# An antibody Fv against a bacterial DUF1842 protein, one mutation at a time

The starting design was an antibody Fv that sat across a patch of strands and an adjoining loop on a bacterial DUF1842 domain-containing protein. Its heavy chain (HC) covered the strands and the beginning of the loop, while its light chain (LC) met the loop farther along. Every structure and every effect on binding described here was computed, not measured.

Target sequence: MSTQSNLAGAYLAQGTIGNVGMPGAPIVHFSFVVVPSQHKVSGAVQITQATENGNYSGQVTGTLYATGLGNVTQIVAVKGTIHSEGVMPIEIPFEAHLAIDGSWNGTGGFSYANTHVESVPVTSK

Starting design: VH: QITLKESGPTLVKPTQTLTLTCTVSGFSLTDFRVNWIRQPPGKALEWLGVIFQVGVVLYNAAFMSRLTITKDNSKNQVVLTMNNMDPVDTATYYCARKHEDIARLSLAYWGQGTLVTVSS VL: DIQMTQSPSSLSASVGDRVTITCKASQDISDYLAWYQQKPGKAPKLLIYDATNRFTGVPDRFSGSGYGTDFTFTISSLQPEDIATYFCQQYYDVPLTFGQGTKLEIK

Structure prediction before any mutation:
């Protein structure tokens, strides 16, 4: 419990990375605690894909950088470990990057297993 | 004495891959991002991309199919690789960095540039 | 991409003259604009950032103004050493883009 006076304050950012609505596309659902004054991002990711054994979840940590641009104002890079949600859960590395505005809308990409997705929308909830 | 210096070949044949190295001094690549810009003779400057401290790159979409920017923090080097060079890629190539006291992405520190000619 | 259009493409003026160069952005870029000076065979030098702020060490005869889409760069009293090409550059959005330049000559 903390009554903080940090103007940049910690906040929750939630959204998706991926081509939502495209059949078979993997979609990353994220829920991040962001501490801009420390350049820190941490939280959960869940990957959904309408294929057999296409779902994963896990925790990530990473960093946030101001770009100094007027539209794409932030770069976020996160890494962590995710695990399959099937009968035989397997832990694999996960990474993602986001190029976003202050409302967490923009573009990004991610990699896990043999999947690499690039240049897809980042959409806030 | 913040410096950036571009090095690499000055002549490349069409279809070959160009590799240029920006060697930095007076600052750490873990603290600052580095931009690549080129200038064709007599033409406007073209921004190619920027590599951030964590290694994420924003590319100019016009070049990203054949352009790769990487770095080695321990060697103080940022490397530009451009595949399938064409005579229209003849330009002076610069690496550049923003000033530490300026929040936005204006470019205060530039290398001298290196002219790369793409010709048979 | 945000296009930056400079005017004029070249100009010739006498020492002591007031010189004005304009830059127009194809969309609103707020004040995310810089002005550079480039002499032949040299890298650009930053003169003005954030549309109006003079960079460290830049003589006060150089100034910038504007907001949104229309920007002006002024040399209040032209000096012989000001022979150069001048560029605007936007950093509102990627890709970063530059004006085509204005070549300034002295009569």
């Amino acid at each position: 419990m903390s009554t903080q006076s940090n103007l940049a304050g910690a906040y929750l950012a939630q959204g998706t990375i991926g081509n939502v609505g495209m059949p078979g596309a993997p979609i990353v659902h994220f829920s991040f605690v962001v501490v801009p004054s420390q350049h820190k991002v941490s939280g959960a990711v869940q990957i959904t894909q309408a294929t057999e054994n296409g779902n994963y979840s896990g925790q990530v940590t990473g960093t946030l950088y101001a770009t100094g641009l007027g539209n794409v104002t932030q770069i976020v890079a996160v890494k962590g470990t995710i695990h399959s949600e099937g009968v035989m859960p397997i832990e694999i590395p996960f990474e993602a990057h986001l190029a976003i505005d202050g409302s967490w809308n923009g573009t990004g990409g991610f990699s896990y297993a043999n999947t690499h997705v690039e240049s897809v929308p980042v959409t806030s909830k | 004495q913040i410096t950036l210096k571009e090095s690499g070949p000055t002549l490349v044949k069409p279809t070959q891959t160009l590799t240029l190295t920006c060697t930095v001094s007076g600052f750490s690549l873990t603290d600052f991002r580095v931009n690549w810009i080129r200038q064709p003779p007599g033409k406007a400057l073209e921004w190619l991309g920027v590599i951030f401290q964590v290694g994420v790159v924003l590319y100019n979409a016009a070049f990203m199919s054949r352009l790769t920017i990487t770095k080695d923090n321990s060697k103080n080097q940022v490397v530009l690789t451009m595949n399938n060079m064409d005579p229209v890629d003849t330009a002076t190539y610069y690496c550049a960095r923003k000033h530490e006291d300026i929040a936005r992405l204006s470019l205060a520190y530039w290398g001298q540039g290196t002219l790369v000619t793409v010709s048979s | 991409d945000i296009q930056m259009t400079q005017s004029p493409s070249s100009l010739s003026a006498s020492v002591g003259d007031r010189v004005t160069i304009t830059c127009k952005a194809s969309q609103d870029i707020s004040d995310y604009l810089a002005w550079y000076q480039q002499k032949p065979g040299k890298a650009p030098k930053l003169l003005i950032y954030d549309a109006t702020n003079r960079f460290t060490g830049v003589p006060d005869r150089f100034s910038g103004s504007g907001y949104g889409t229309d920007f002006t760069f002024t040399i209040s009293s032209l000096q012989p050493e000001d022979i150069a090409t001048y560029f605007c550059q936007q950093y509102y959005d990627v890709p970063l883009t530059f004006g085509q330049g204005t070549k300034l000559e002295i009569k």

Numbering runs sequentially along each chain rather than following an antibody scheme, and binder residues carry an HC or LC label.

On the strands, CDR-H2 lay against the target's Tyr65, Ile75, Ala77 and His97, a largely hydrophobic surface. HC Arg33 reached from CDR-H1 to target Ala66 and Thr67, where strand gave way to loop. CDR-H3 met the loop at Gly68 and Leu69, and the light chain covered the target from Leu69 to Asn71.

## The edges of the heavy-chain footprint

The first mutant, HC p.Arg104Tyr, changed a CDR-H3 arginine that rested against target Gly68. With this mutation introduced, the prediction was much looser binding than for the starting design. The tyrosine still touched Gly68, but neighboring HC Leu105 lost its backbone hydrogen bond to that residue. A rigid ring may have fitted the exposed backbone of a glycine less comfortably than a flexible arginine did. The arginine stayed.

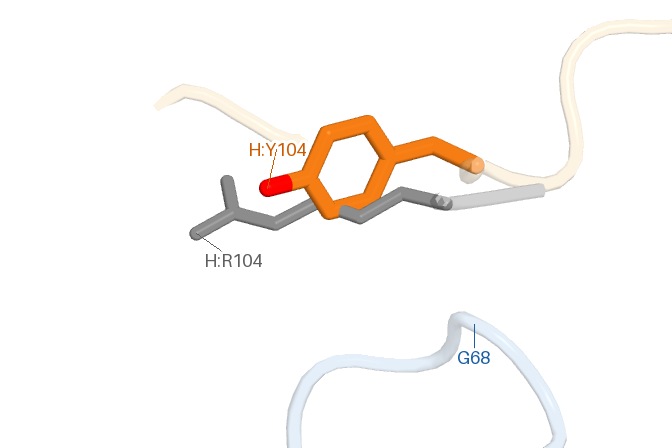
HC p.Arg104Tyr beside target Gly68, with the old side chain in gray, the new one in orange and the target in blue. These views use one predicted model apiece and draw its polar contacts as dashes; the discussion ignores those that don't recur across predictions.

HC p.Val56His replaced a CDR-H2 valine lying against target Ile75 and His97. The variant's predicted grip on the target loosened, and the valine was kept. Histidine reached the same partners, so the contacts alone did not explain the loss. Possibly its polar ring was a poorer neighbor for Ile75 than a small hydrocarbon.

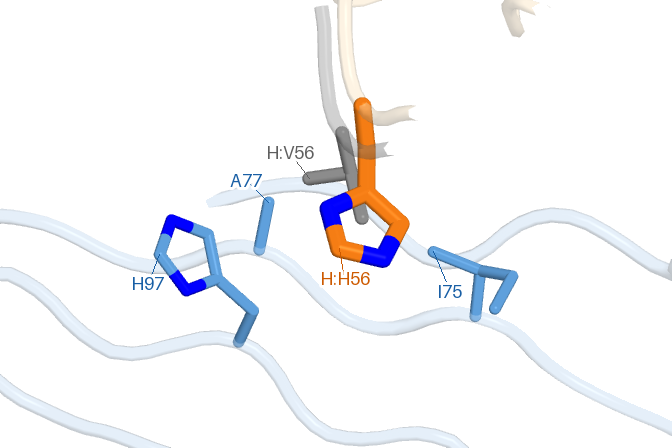
HC p.Val56His with target Ile75, Ala77 and His97.

## Around the target's Gly68 and Leu69

LC p.Leu96Ile altered a CDR-L3 leucine that only grazed target Leu69. Compared with the best design so far, still the starting one, the computed outcome was a wash. Isoleucine made fuller contact with Leu69, apparently too small a benefit to matter, and the mutation was not carried forward.

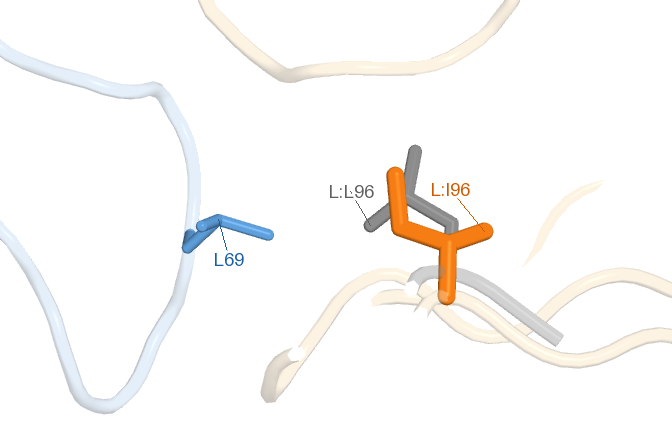
LC p.Leu96Ile next to target Leu69.

LC p.Tyr32Leu exchanged the CDR-L1 tyrosine that lay over target Leu69 and Gly70. The change decreased the binder's predicted affinity and was set aside. Leucine merely brushed those residues, and the backbone hydrogen bond between HC Leu105 and target Gly68 disappeared. Glycine leaves the backbone open to a flat ring, which a shorter, branched side chain probably could not imitate.

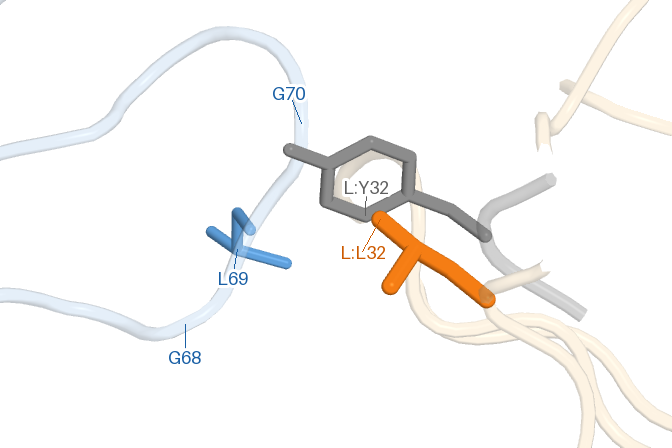
LC p.Tyr32Leu with target Gly68, Leu69 and Gly70.

HC p.Ala103Leu enlarged a CDR-H3 alanine that had only glancing contact with target Gly68. Relative to the best design so far, it was predicted to bind about the same. The leucine engaged Gly68 no more closely, suggesting that its extra bulk lay outside the interface. Alanine remained.

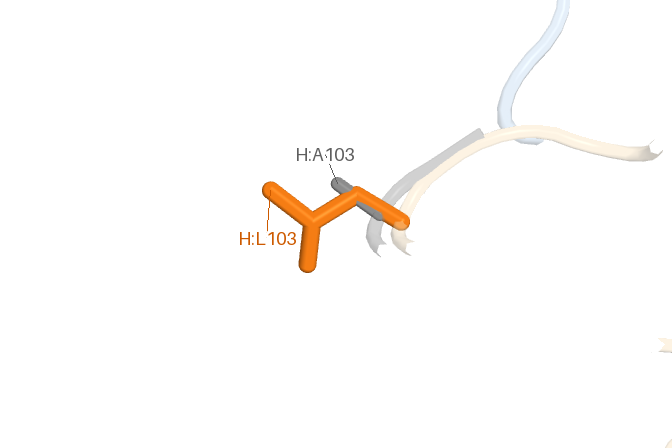
A close-up of HC p.Ala103Leu, with no target residue near enough to be drawn.

LC p.Tyr32Ile returned to the tyrosine covering target Leu69 and Gly70. Put simply, the mutant was expected to stick less tightly, and it was dropped. Isoleucine kept just a faint contact with Gly70. Elsewhere, HC Leu105 settled against target Gly68 and LC Tyr91 gained a backbone hydrogen bond with target Gly70, but these additions apparently did not make up for the missing ring.

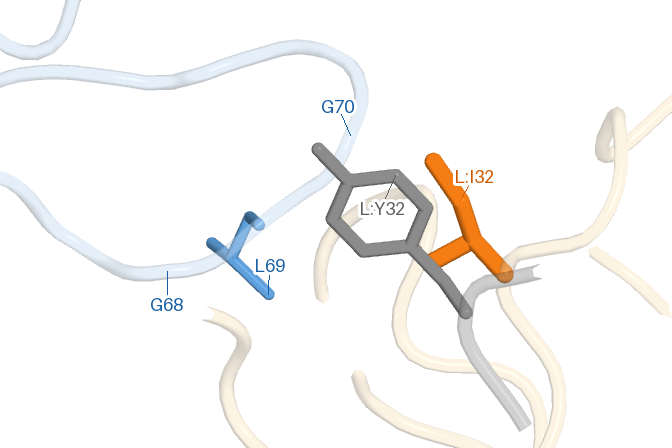
LC p.Tyr32Ile alongside target Gly68, Leu69 and Gly70.

HC p.Leu105Ile changed the CDR-H3 leucine that leaned on target Leu69 and shared a backbone hydrogen bond with Gly68. Introducing it left predicted binding roughly steady. Isoleucine touched target Thr67, Gly68 and Leu69 but lacked the hydrogen bond, so broader packing may have offset a less favorable backbone position. The mutation was not adopted.

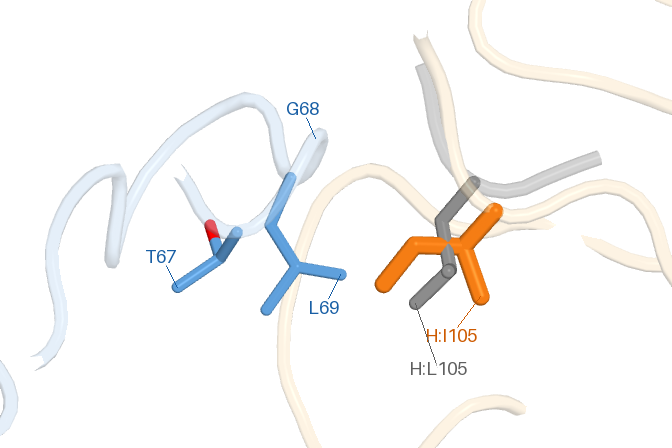
HC p.Leu105Ile with target Thr67, Gly68 and Leu69.

## CDR-H2 and the strand surface

HC p.Phe52Val swapped out a phenylalanine seated against target Thr67 and Ile75. The modelled grip of this variant loosened sharply. Valine lost Thr67 and scarcely reached Ile75. It was still hydrophobic, but probably too short to fill the space between binder and target, and the phenylalanine stayed.

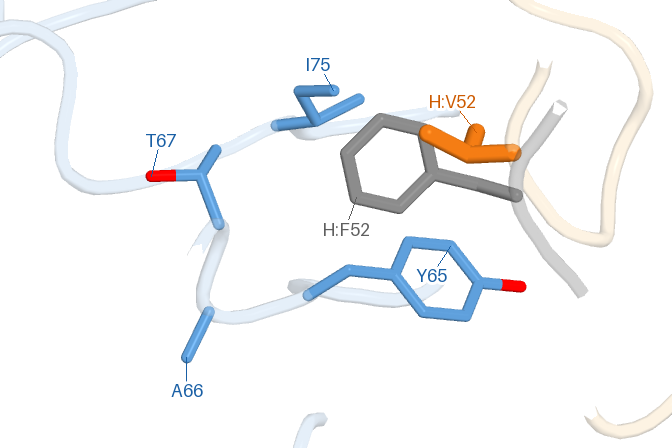
HC p.Phe52Val with target Tyr65, Ala66, Thr67 and Ile75.

HC p.Val54Pro replaced a valine in contact with target Tyr65 and Ala77. Against the best design so far, the predicted outcome was a gain, and the mutation was carried forward. Proline kept both partners and also reached target Ile75. Its compact ring likely nestled more fully into this hydrophobic patch, and its restricted backbone may have helped hold CDR-H2 in a suitable shape.

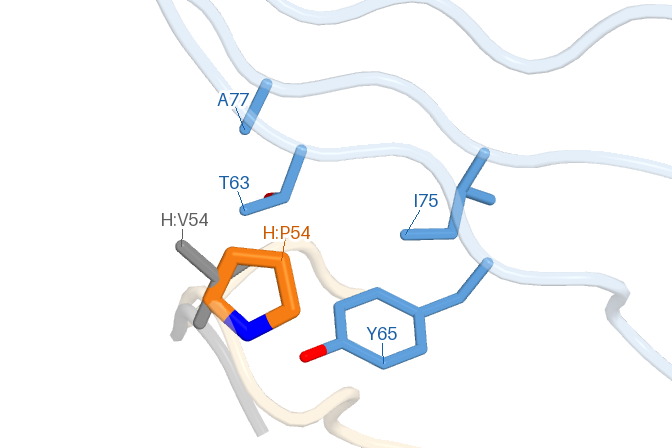
HC p.Val54Pro with target Thr63, Tyr65, Ile75 and Ala77.

## Where both chains meet Leu69

HC p.Leu105Met, made in the design containing HC Pro54, revisited the leucine that touched target Leu69 and hydrogen-bonded to the backbone of Gly68. The change increased the binder's computed affinity, making this the best design so far. Methionine stayed against Leu69 without the backbone bond, while LC Tyr92 gained a hydrogen bond to target Asn71. Unlike leucine and isoleucine, methionine is unbranched, and its flexibility may have let both chains settle better around the loop.

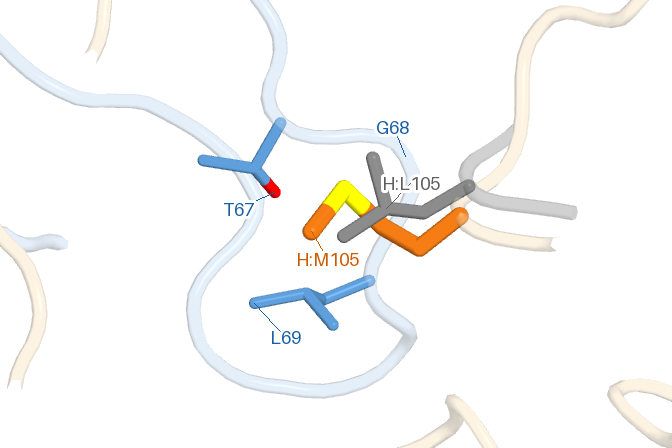
HC p.Leu105Met beside target Thr67, Gly68 and Leu69.

LC p.Tyr32Val then placed a valine where tyrosine still covered target Leu69 and Gly70. Relative to the best design so far, it was predicted to bind far worse. Valine made no lasting contact with the target, and LC Tyr92 lost its new bond to Asn71, although HC Met105 gained packing and a backbone hydrogen bond with target Gly68. As with leucine and isoleucine here, the likely problem was losing the reach and flat face of the tyrosine, which was retained.

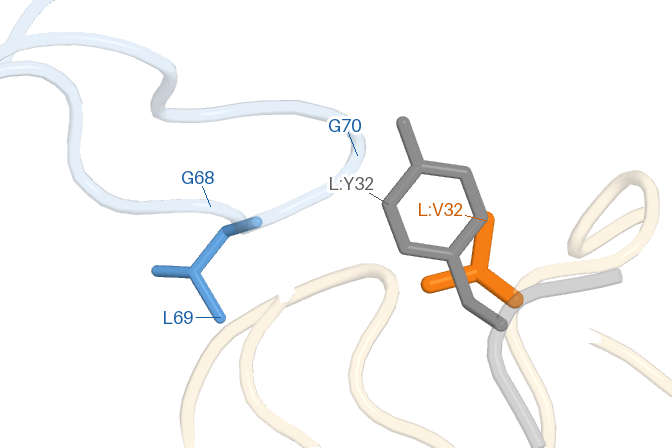
LC p.Tyr32Val with target Gly68, Leu69 and Gly70.

## Over the target's Tyr65 and Ile75

HC p.Gln53Trp changed a glutamine that lay along target Tyr65. In plain terms, the mutant was predicted to stick much less tightly, so glutamine stayed. Tryptophan touched target Thr63 as well as Tyr65, and HC Met105 gained packing and a backbone hydrogen bond at target Gly68. However, HC Pro54 came away from Tyr65, and LC Tyr92 lost its added bond to target Asn71. The bulky ring may have made room for itself at its neighbor's expense.

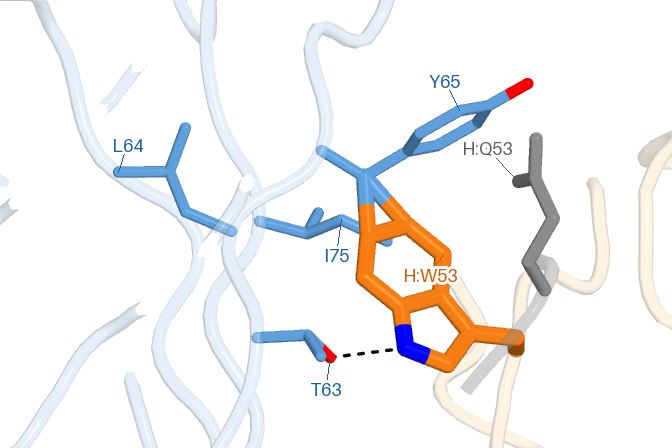
HC p.Gln53Trp with target Thr63, Leu64, Tyr65 and Ile75.

HC p.Phe52Met put a flexible chain in place of the ring resting on target Thr67 and Ile75. Introducing it gave far looser predicted binding, and it was discarded. Methionine reached both residues, and HC Met105 added contact with target Gly68, but HC Pro54 lost Ile75 and the added bond from LC Tyr92 to target Asn71 again disappeared. Together with the valine result, this suggested that the site needed the breadth and rigidity of a ring as well as reach.

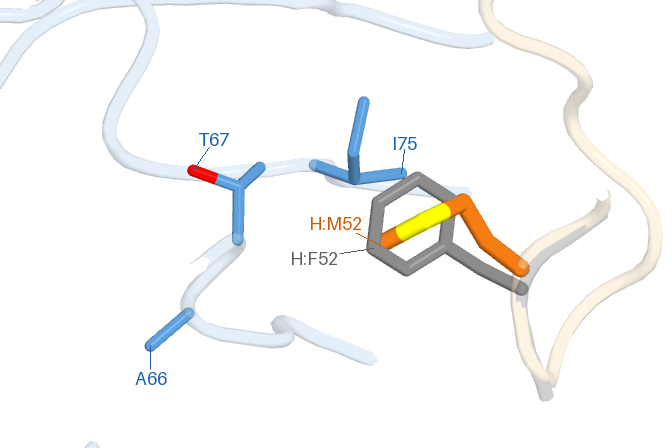
HC p.Phe52Met with target Ala66, Thr67 and Ile75.

## Along the target from Ala66 to Asn71

HC p.Ala103Ser added a hydroxyl to the alanine, which in this background skimmed target Thr67 and Gly68. Compared with the best design so far, the predicted outcome was neither a clear gain nor a clear loss. Serine made the same faint contacts, and LC Tyr92 lost its added bond to target Asn71 at no evident cost. Like the leucine result, this pointed to a peripheral position, and alanine was kept.

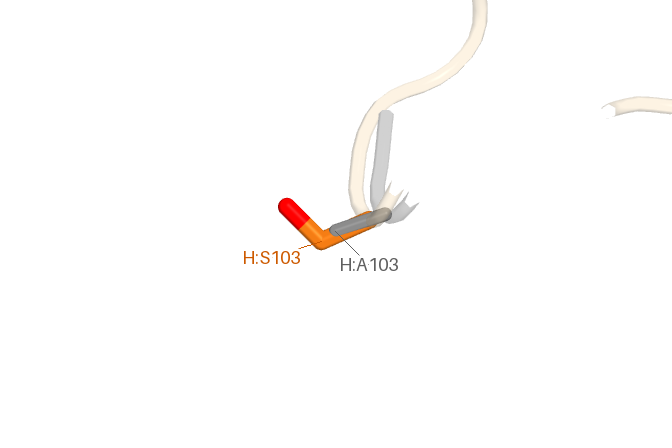
A close-up of HC p.Ala103Ser, with no target residue close enough to appear.

LC p.Tyr92Pro replaced a CDR-L3 tyrosine that pressed against target Gly70 and Asn71, shared backbone hydrogen bonds with both, and made the added bond to Asn71. The change greatly decreased the binder's predicted affinity and was not kept. Proline preserved the backbone bonds but lost the packing and the added bond. Backbone pairing alone seemed insufficient without a broad side chain covering the loop.

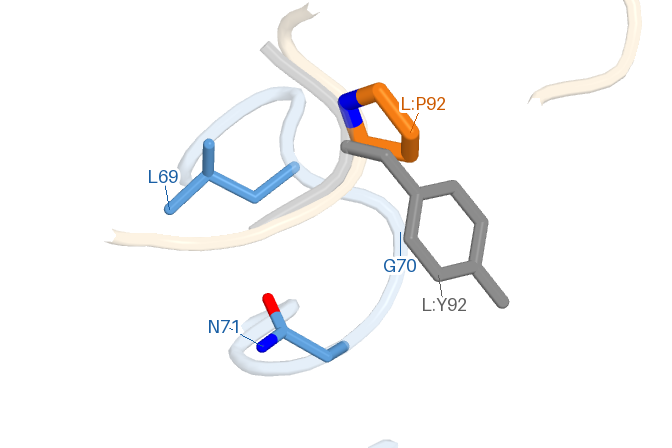
LC p.Tyr92Pro with target Leu69, Gly70 and Asn71.

HC p.Arg33Ala shortened the CDR-H1 arginine that hydrogen-bonded to the backbone of target Ala66 and Thr67 and rested against Thr67. Relative to the best design so far, it was predicted to bind better, and it was carried forward. Alanine had no stable target contact. HC Met105 gained the backbone hydrogen bond with target Gly68, while LC Tyr92 lost its added bond to Asn71. These contacts did not readily explain the gain. Perhaps fitting a long, charged side chain into the interface had cost more than its hydrogen bonds returned.

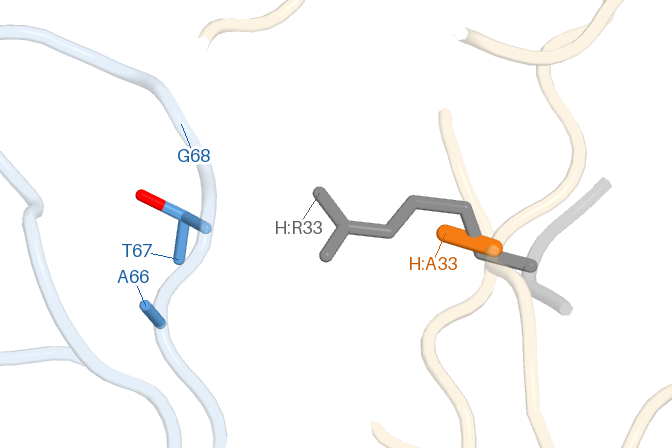
HC p.Arg33Ala with target Ala66, Thr67 and Gly68.

## The interface as a whole

The best design overall was HC p.Arg33Ala/p.Val54Pro/p.Leu105Met, with the light chain unchanged. It was predicted to bind far better than the starting design, and its interface was modelled with confidence.

Final design: VH: QITLKESGPTLVKPTQTLTLTCTVSGFSLTDFAVNWIRQPPGKALEWLGVIFQPGVVLYNAAFMSRLTITKDNSKNQVVLTMNNMDPVDTATYYCARKHEDIARMSLAYWGQGTLVTVSS VL: DIQMTQSPSSLSASVGDRVTITCKASQDISDYLAWYQQKPGKAPKLLIYDATNRFTGVPDRFSGSGYGTDFTFTISSLQPEDIATYFCQQYYDVPLTFGQGTKLEIK

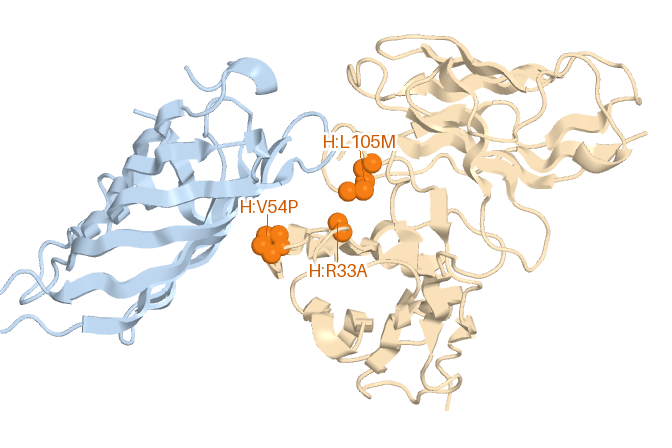
The whole final complex, with the target in pale blue, the binder in pale orange and the side chains that differ from the start as orange spheres.

On the strand surface around target Tyr65, Ile75 and Ala77, the predictions favored closely fitted, mostly hydrophobic packing. That meant an aromatic ring at HC Phe52, a compact ring at HC Pro54 and a small nonpolar side chain at HC Val56, with the slender HC Gln53 preferred to tryptophan.

Along the target loop from Gly68 to Asn71, they favored broad aromatic cover from LC Tyr32 and LC Tyr92, and long, flexible side chains at HC Arg104 and HC Met105. Backbone hydrogen bonds accompanied this packing, as did a hydrogen bond to target Asn71 from LC Asp93, which was never varied. Near target Thr67, a small alanine at HC position 33 was preferred to arginine, while HC position 103 and LC position 96 tolerated the substitutions tried.

The predictions argued against trading the interface's aromatic residues for nonaromatic ones, and against putting bulky rings at HC positions 53, 56 or 104. On this target, they appeared to favor side chains shaped for their sites over those that simply touched more residues or made more hydrogen bonds.